Side-chain changes in a nanobody modelled against holo-[acyl-carrier-protein] synthase

The starting design is a nanobody whose binding loops rest on a largely helical face of holo-[acyl-carrier-protein] synthase from Planctomycetaceae. All structures and effects on binding described here are computed, and none has been checked by experiment. Residues are numbered sequentially along each chain, without an antibody scheme.

Target sequence: MGTSLCETIRIGRLIERHGERFLSRIYTPAEIIACRERTEYLQQFTMYWAIKDATVRAIGPYAGPGLSWREVLVQEDGNYRFEIVLRGELALVADRMKIGKIMVSAAHCRTMATANVIALHESLPAL

Starting nanobody: QVQLVESGGGLVQPGRSLRLSCAASGYTLSYLWIAWYRQAPGKQRELVASILGDDIADYADSVKGRFTISRDNGKNTVYLQMNSLKPEDTAVYYCNVLSTDYWGQGTQVTVSS

This is the structural model for those sequences.
């Protein structure tokens, strides 16, 4: 299980100071578009970061230090329902750990976002 | 496992400077998000500064303008330049890859008259 809490102002400062250089290092082009389409786009970027961070905390201890944040892809279908797609080294780690499902819960307020990620073994039925 | 080694701490008077080093073995730091944390006695560990790549830096408000984080990819090392040190900067300083739980011994910084 991985848990993350992030202040919106931290992400906002990085975007203000570094713009696209920061965003492109952390988010995929699709994620950037999805976040910018929202009125509360800073809160969306912060929540997407919290999801990525929680995912790395949940499974990253087994991957070693070669992580790219863009290897955790966040997809949303509204109502804060999220799907995680893993690429690269994290996908290899998930295969070695026999992870079948990744469960995500995330929310934000004006000033912060939180995420919880649970990785389920492939032999366990989805609830 | 990640091995990051902190060095450069010491005892200094207020207003002086120190430069901390974070050296890595076994992998390349150049694309990682590296952070300096500090932990004072009886306090929680707090984020002091972070660097993503070689130019995307962020700082805690308490150190902004006094501390500078930088990276030397040729030496595979991340630095924390600490200027205008104050007694409240006294802590054990740790470097880490952001979002990991691998912690070294740290390096002690003591600012005292």
């Amino acid at each position: 299980m991985g848990t993350s809490l992030c202040e919106t102002i931290r992400i906002g400062r990085l975007i203000e100071r570094h713009g696209e250089r920061f965003l492109s290092r952390i988010y995929t082009p699709a994620e950037i578009i999805a976040c910018r389409e929202r009125t509360e786009y800073l809160q969306q970027f912060t929540m997407y970061w919290a999801i990525k961070d929680a995912t790395v905390r949940a499974i990253g201890p087994y991957a070693g230090p070669g992580l790219s944040w863009r290897e955790v892809l966040v997809q949303e279908d509204g109502n804060y329902r999220f799907e995680i797609v893993l690429r690269g080294e994290l996908a290899l780690v998930a295969d070695r750990m026999k992870i079948g499902k990744i469960m995500v819960s995330a929310a934000h307020c004006r000033t912060m976002a939180t995420a919880n990620v649970i990785a389920l073994h492939e032999s366990l039925p989805a609830l | 496992q990640v091995q990051l080694v902190e060095s450069g701490g010491g005892l200094v008077q207020p207003g002086r400077s120190l430069r901390l080093s974070c050296a890595a073995s076994g992998y390349t730091l150049s694309y990682l998000w590296i952070a300096w944390y500090r932990q004072a006695p009886g306090k929680q560990r707090e984020l002091v500064a972070s660097i993503l790549g070689d130019d995307i830096a962020d700082y805690a408000d308490s150190v902004k303008g006094r501390f500078t984080i930088s990276r030397d990819n040729g030496k595979n090392t991340v630095y924390l330049q600490m200027n205008s040190l104050k007694p409240e900067d006294t802590a054990v300083y740790y470097c880490n890859v952001l979002s990991t739980d691998y912690w070294g011994q740290g390096t002690q910084v003591t600012v005292s008259s």

In CDR1, the binder's Trp33 lies against a hydrophobic patch formed by the target's Leu14, Phe22, Ile26, Trp49 and Trp69. CDR2 covers the neighbouring arginine-rich surface, and CDR3 reaches toward the target's Asp53 and Arg57. Each round alters the template, meaning the best design so far, and is compared with it.

Round 1 combines S50D+D101T, and predicted affinity decreases. In the template, CDR2's Ser50 has no stable contact, while CDR3's Asp101 forms a salt bridge with the target's Arg57. The variant cannot be placed reliably. Removing that charge is a plausible cost, but the two changes cannot be judged separately.

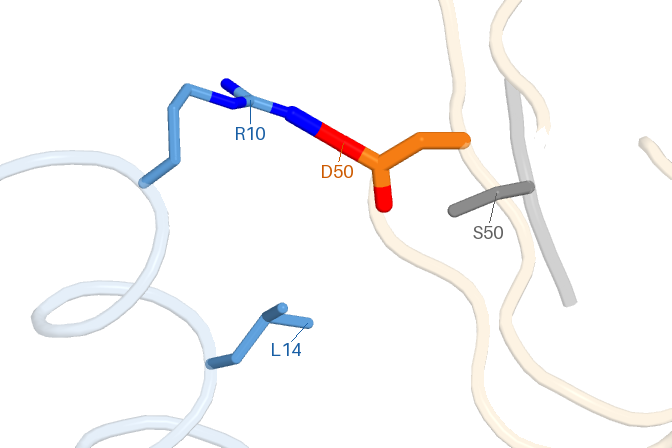
S50D near the target's Arg10 and Leu14, with the old side chain gray, the new one orange and target residues blue, as in the other close-ups. In every panel, a dashed line is a polar contact in that particular model; a bond that most other predictions lack is treated as absent in the text.

With L52F in round 2, computed binding goes down. Leu52 of CDR2 nestles against the target's Phe22, Arg25 and Ile26. Phenylalanine is also hydrophobic but yields no dependable pose, suggesting that its larger, rigid ring fits this space poorly.

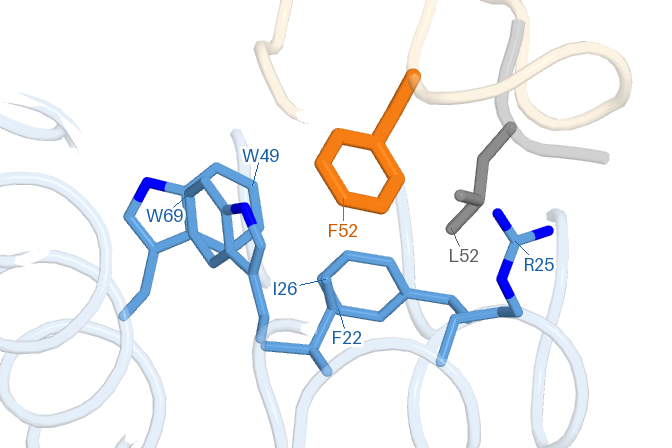
L52F beside the target's Phe22, Arg25 and Ile26.

Round 3, I56S+S99R, underperforms badly in silico. The binder's Ile56 rests on the target's His18, Arg21, Phe22 and Arg25, while its Ser99 hydrogen-bonds to the target's Asp53 beside Val56 and Trp69. The variant's position is uncertain. Lost hydrophobic surface at 56, crowding at 99, or both could be responsible.

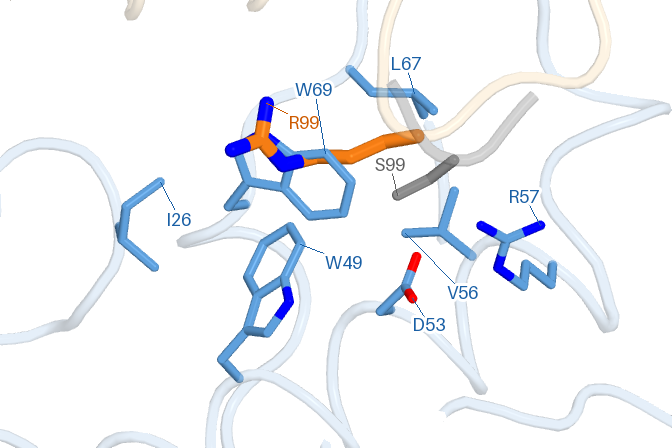
S99R, with the variant overlaid on the template's pose, near the target's Asp53, Val56 and Trp69.

Round 4 makes I56V alone, and predicted affinity decreases. Valine keeps isoleucine's branching but is one carbon shorter, and no clear binding mode emerges. That carbon may help CDR2 fill the space between the target's His18 and Phe22.

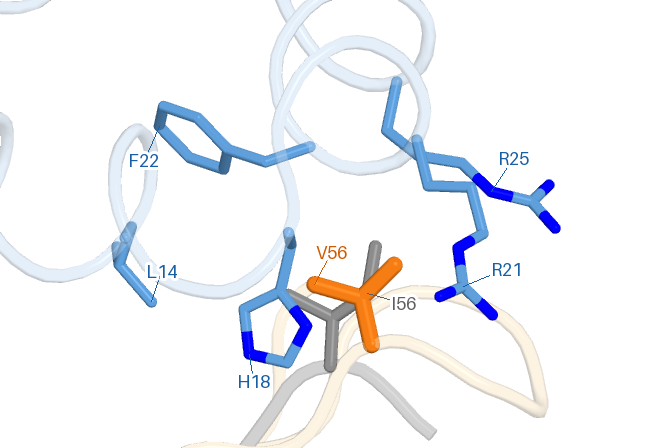
I56V with the target's His18, Arg21, Phe22 and Arg25.

Computed binding goes down steeply in round 5, with L52W+D58E. CDR2's Asp58 pairs with the target's Arg13 and lies against Leu14. Glutamate preserves the charge but extends it, while tryptophan adds still more bulk at 52 than phenylalanine does. Either could explain the unresolved pose.

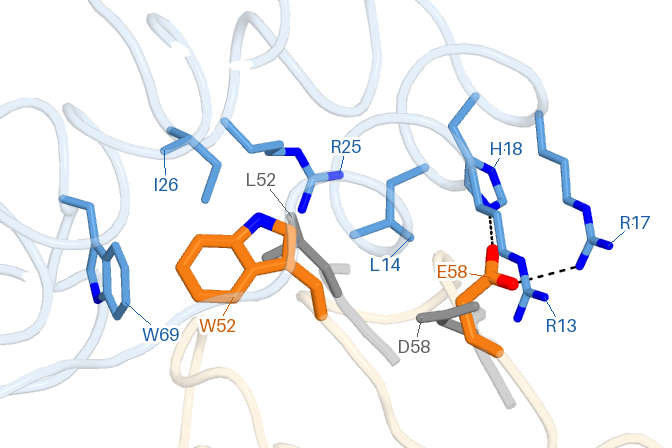
L52W+D58E among the target's Arg13, Leu14, Arg25 and Ile26.

In round 6, S99L causes a large decrease in predicted affinity. Leucine cannot supply serine's hydrogen bond to the target's Asp53, and it needs more room beside Val56 and Trp69. The model finds no convincing placement, which suggests that this site suits a small polar residue despite its hydrophobic neighbours.

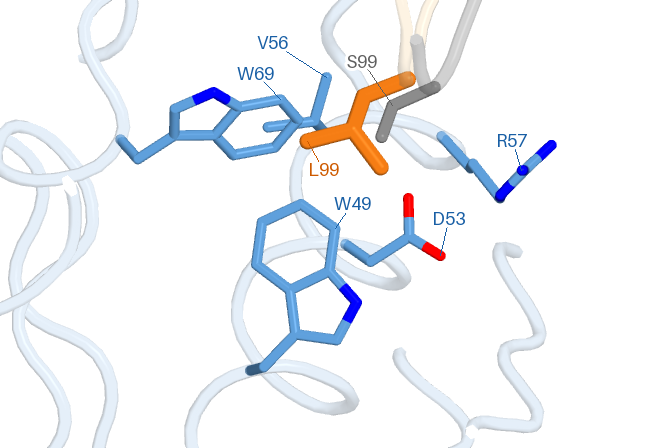
S99L, overlaid on the template's pose, near the target's Asp53, Val56 and Trp69.

D58T, in round 7, underperforms by a wide margin in silico. Threonine is close to aspartate in size but has no charge to offer the target's Arg13. No reliable pose results, consistent with that salt bridge helping to anchor CDR2.

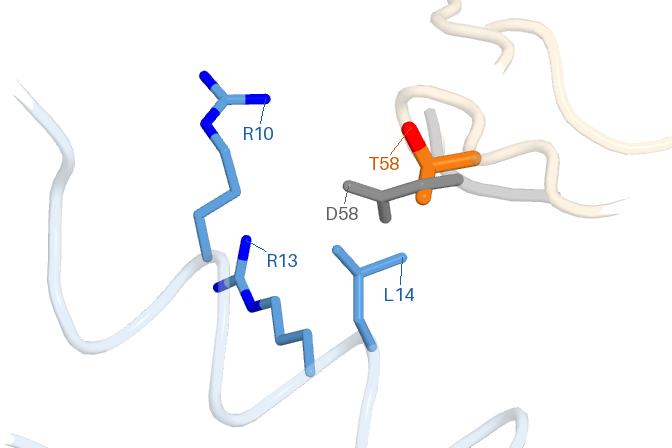
D58T beside the target's Arg10, Arg13 and Leu14.

Round 8 introduces W33F, and computed binding goes down. The binder's tryptophan spans the hydrophobic patch from the target's Leu14 to Trp69. With phenylalanine the placement becomes doubtful, probably because a single ring covers too little of this surface.

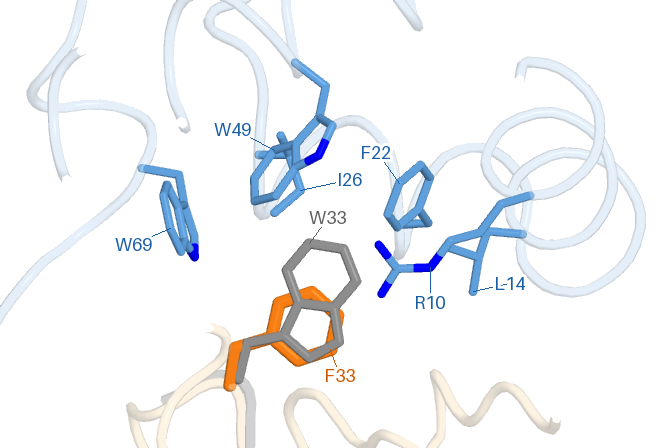
W33F, overlaid on the template's pose, among the target's Leu14, Phe22, Ile26, Trp49 and Trp69.

Predicted affinity decreases sharply with W33I+S99Y in round 9. The pair removes the binder's broad ring from the hydrophobic patch and puts a bulky one where serine meets the target's Asp53. The pose is undetermined, and although both changes look costly given earlier rounds, their shares are unknown.

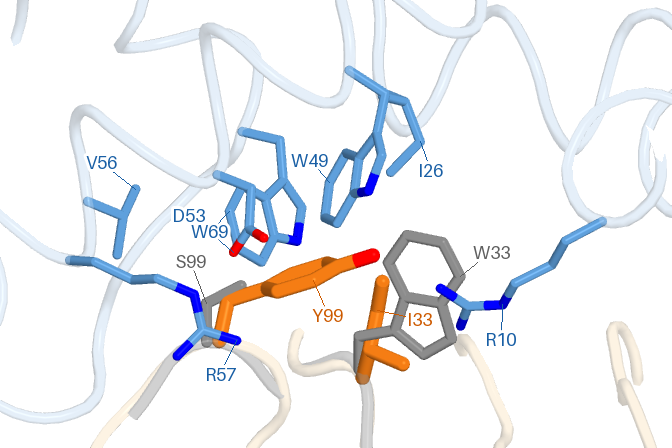
W33I+S99Y, overlaid on the template's pose, near the target's Ile26, Trp49, Asp53 and Trp69.

In round 10, D58R sends computed binding far down. A positive side chain replaces the acidic partner of the target's Arg13, with Arg10 also nearby. Repulsion would plausibly add to the loss of the salt bridge, though the model is too uncertain to show it.

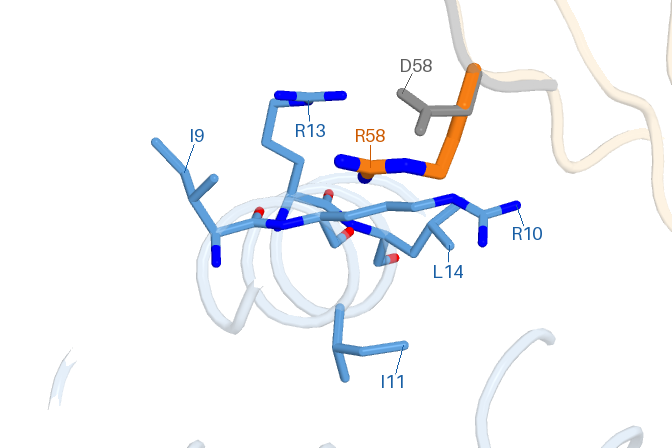
D58R, overlaid on the template's pose, near the target's Arg10, Arg13 and Leu14.

Round 11 pairs D58N+S99T and underperforms heavily in silico. Asparagine keeps aspartate's shape without the charge that attracts the target's Arg13, and threonine keeps the hydroxyl that faces Asp53 but adds a methyl group. Even these conservative changes give no trustworthy pose, although neither can be blamed individually.

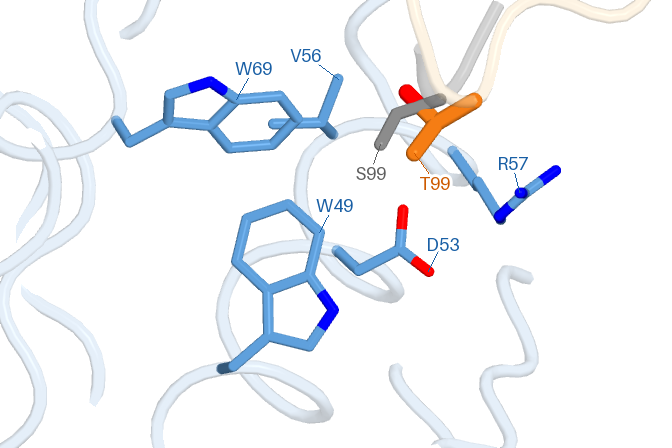
S99T, overlaid on the template's pose, beside the target's Asp53, Val56 and Trp69.

A57P leaves predicted affinity essentially unchanged in round 12. This CDR2 position hydrogen-bonds to the target's His18 through its backbone, and proline retains the bond, which may explain the tolerance. The template keeps alanine.

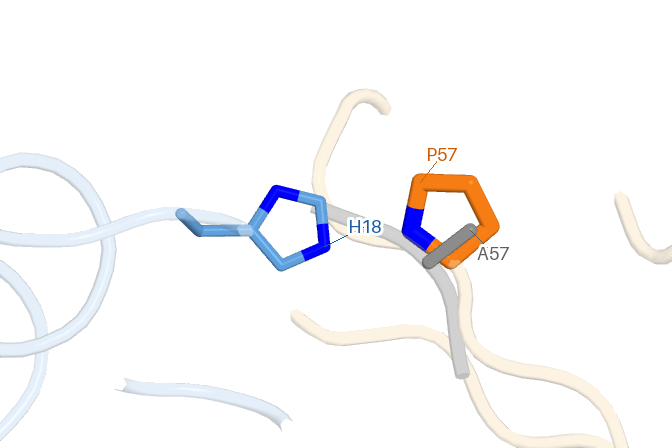
A57P next to the target's His18.

With L32W+G53V in round 13, computed binding goes down. CDR1's Leu32 only grazes the target's Leu67, and CDR2's Gly53 only grazes Arg25. The variant has no well-defined pose. Added bulk may clash, or the loop may need glycine's flexibility, so light contact need not mean spare room.

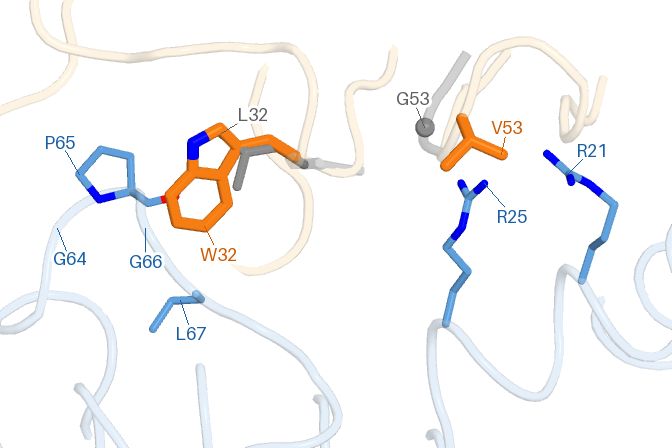
L32W+G53V, overlaid on the template's pose, near the target's Arg25 and Leu67.

Round 14 makes Y102L, and predicted affinity increases greatly. Neither residue at this CDR3 position holds a persistent contact with the target. Elsewhere, the binder's Tyr31 leaves the target's Gly66, and its Asp55 loses a salt bridge to Arg25. These contacts do not explain the gain, which may arise indirectly through loop shape. This variant becomes the template.

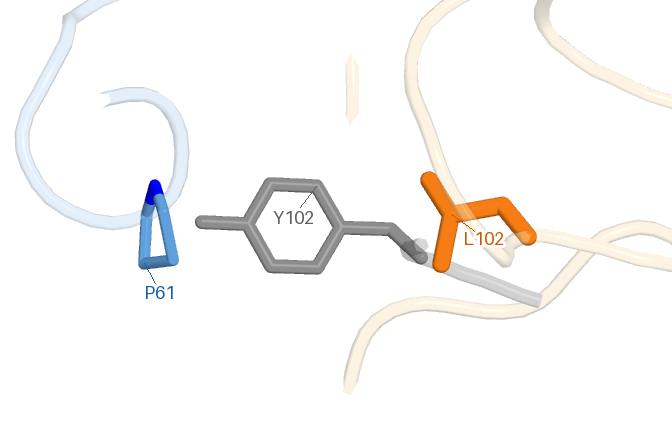
Y102L with the target's Pro61.

A57T, in round 15, outperforms the template in silico. The backbone hydrogen bond to the target's His18 persists, and the binder's Lys64 no longer sits close to the target's Arg17. Relief of that repulsion may contribute, since threonine itself gains no contact. The change is carried forward alongside Y102L.

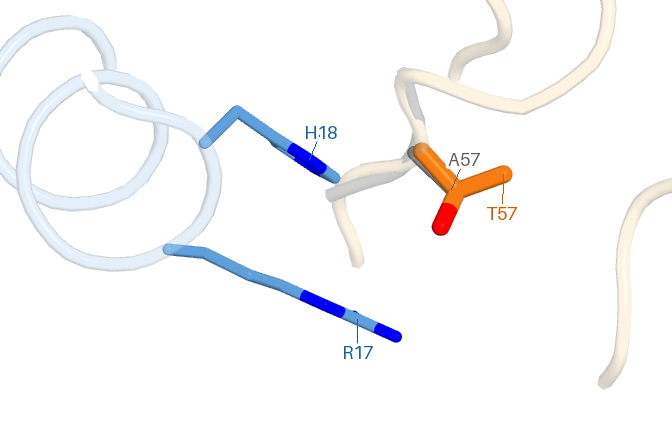
A57T beside the target's Arg17 and His18.

Computed binding goes down with Y27I in round 16. CDR1's Tyr27 touches the target's Pro65 in the starting design, but it has no lasting contact in the current template, and neither does isoleucine. The contacts leave the decline unexplained, and tyrosine stays.

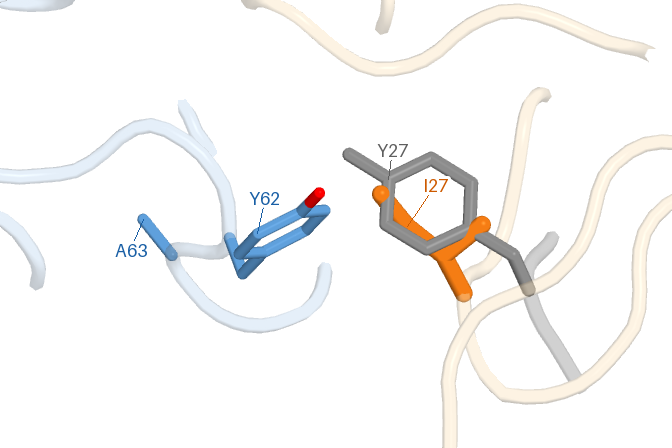
Y27I with the target's Tyr62 and Ala63.

In round 17, I56L leaves predicted affinity about level. Leucine keeps contact with the target's His18 and Phe22 and exchanges Arg21 for Arg25. The pose shifts: the binder's Trp33 trades the target's Phe22, Ile26 and Trp69 for Arg10 and Ile11, and its Tyr31 meets the target's Pro65. Gains and losses appear to cancel, and the template retains isoleucine.

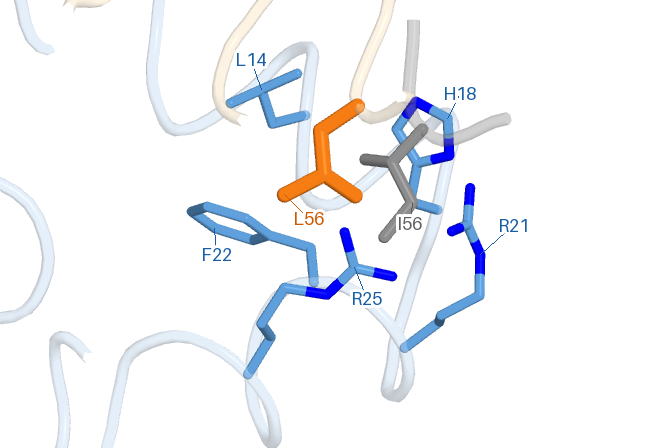
I56L among the target's His18, Arg21, Phe22 and Arg25.

Round 18, D101Q, brings a large decrease in predicted affinity. In this template the binder's Asp101 merely brushes the target's Pro61, and glutamine finds no regular partner. The nanobody moves, its Trp33 losing the target's Trp69 and its Ser99 losing both Val56 and a hydrogen bond to Trp69. The binder's Asp55 and Asp58 gain salt bridges to the target's Arg25 and Arg17, respectively, but its Lys64 again approaches Arg17. Aspartate may therefore help hold CDR3 in position, and it is kept.

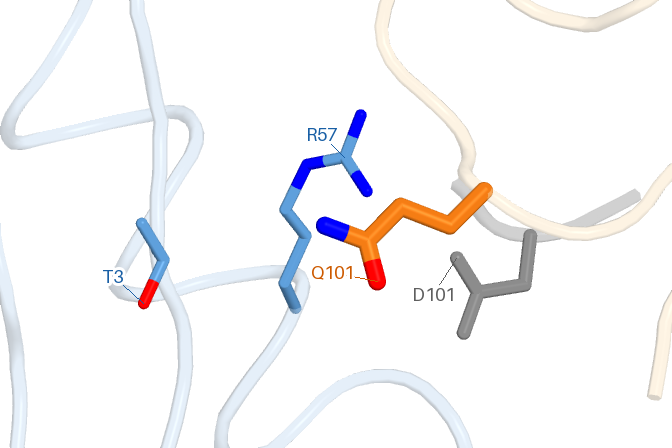
D101Q, with the template overlaid on the new pose, near the target's Thr3 and Arg57.

With Y31D+L98I in round 19, computed binding goes up. CDR1's Tyr31 only skims the target's Arg25, whereas aspartate forms both a salt bridge and a backbone hydrogen bond with it. In CDR3, Leu98 lightly touches the target's Arg10, Leu67 and Trp69, whereas isoleucine settles against Trp49. Both suit the local chemistry, but neither is tested alone, and they enter the template together.

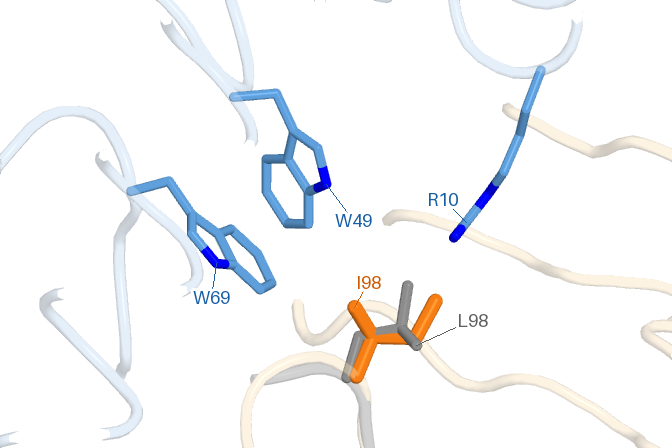
L98I with the target's Arg10, Trp49 and Trp69.

The best design overall carries Y31D+A57T+L98I+Y102L. It far outperforms the starting nanobody in silico, and its interface is predicted with confidence.

Final nanobody: QVQLVESGGGLVQPGRSLRLSCAASGYTLSDLWIAWYRQAPGKQRELVASILGDDITDYADSVKGRFTISRDNGKNTVYLQMNSLKPEDTAVYYCNVISTDLWGQGTQVTVSS

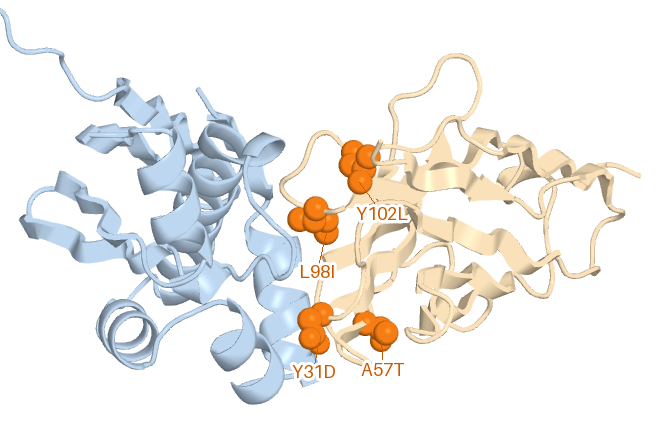
The final complex, with the target pale blue, the binder pale orange and the side chains that differ from the start as orange spheres.

For this target, the predictions favor a closely fitted hydrophobic centre bordered by acidic residues. The binder's Trp33 covers the patch around the target's Phe22, Trp49 and Trp69, supported by Leu52, Ile98 and isoleucine or leucine at 56. Aspartates at binder positions 31, 55, 58 and 101 meet the target's Arg25, Arg21, Arg13 and Arg57, respectively, with single changes supporting the need for aspartate at 58 and 101. Binder position 99 appears to need a small hydrogen-bonding side chain, with serine engaging the target's Asp53 and Trp69.

Position 57 of the binder reaches the target's His18 through its backbone and does best as threonine among the residues tried. Leucine at 102 and tyrosine at 27 are preferred for reasons that the contacts do not reveal. The predictions argue against shrinking the binder's side chains at 33 or 56, enlarging those at 52 or 99, adding bulk at 32 and 53 together, and giving up the negative charge at 58 or 101.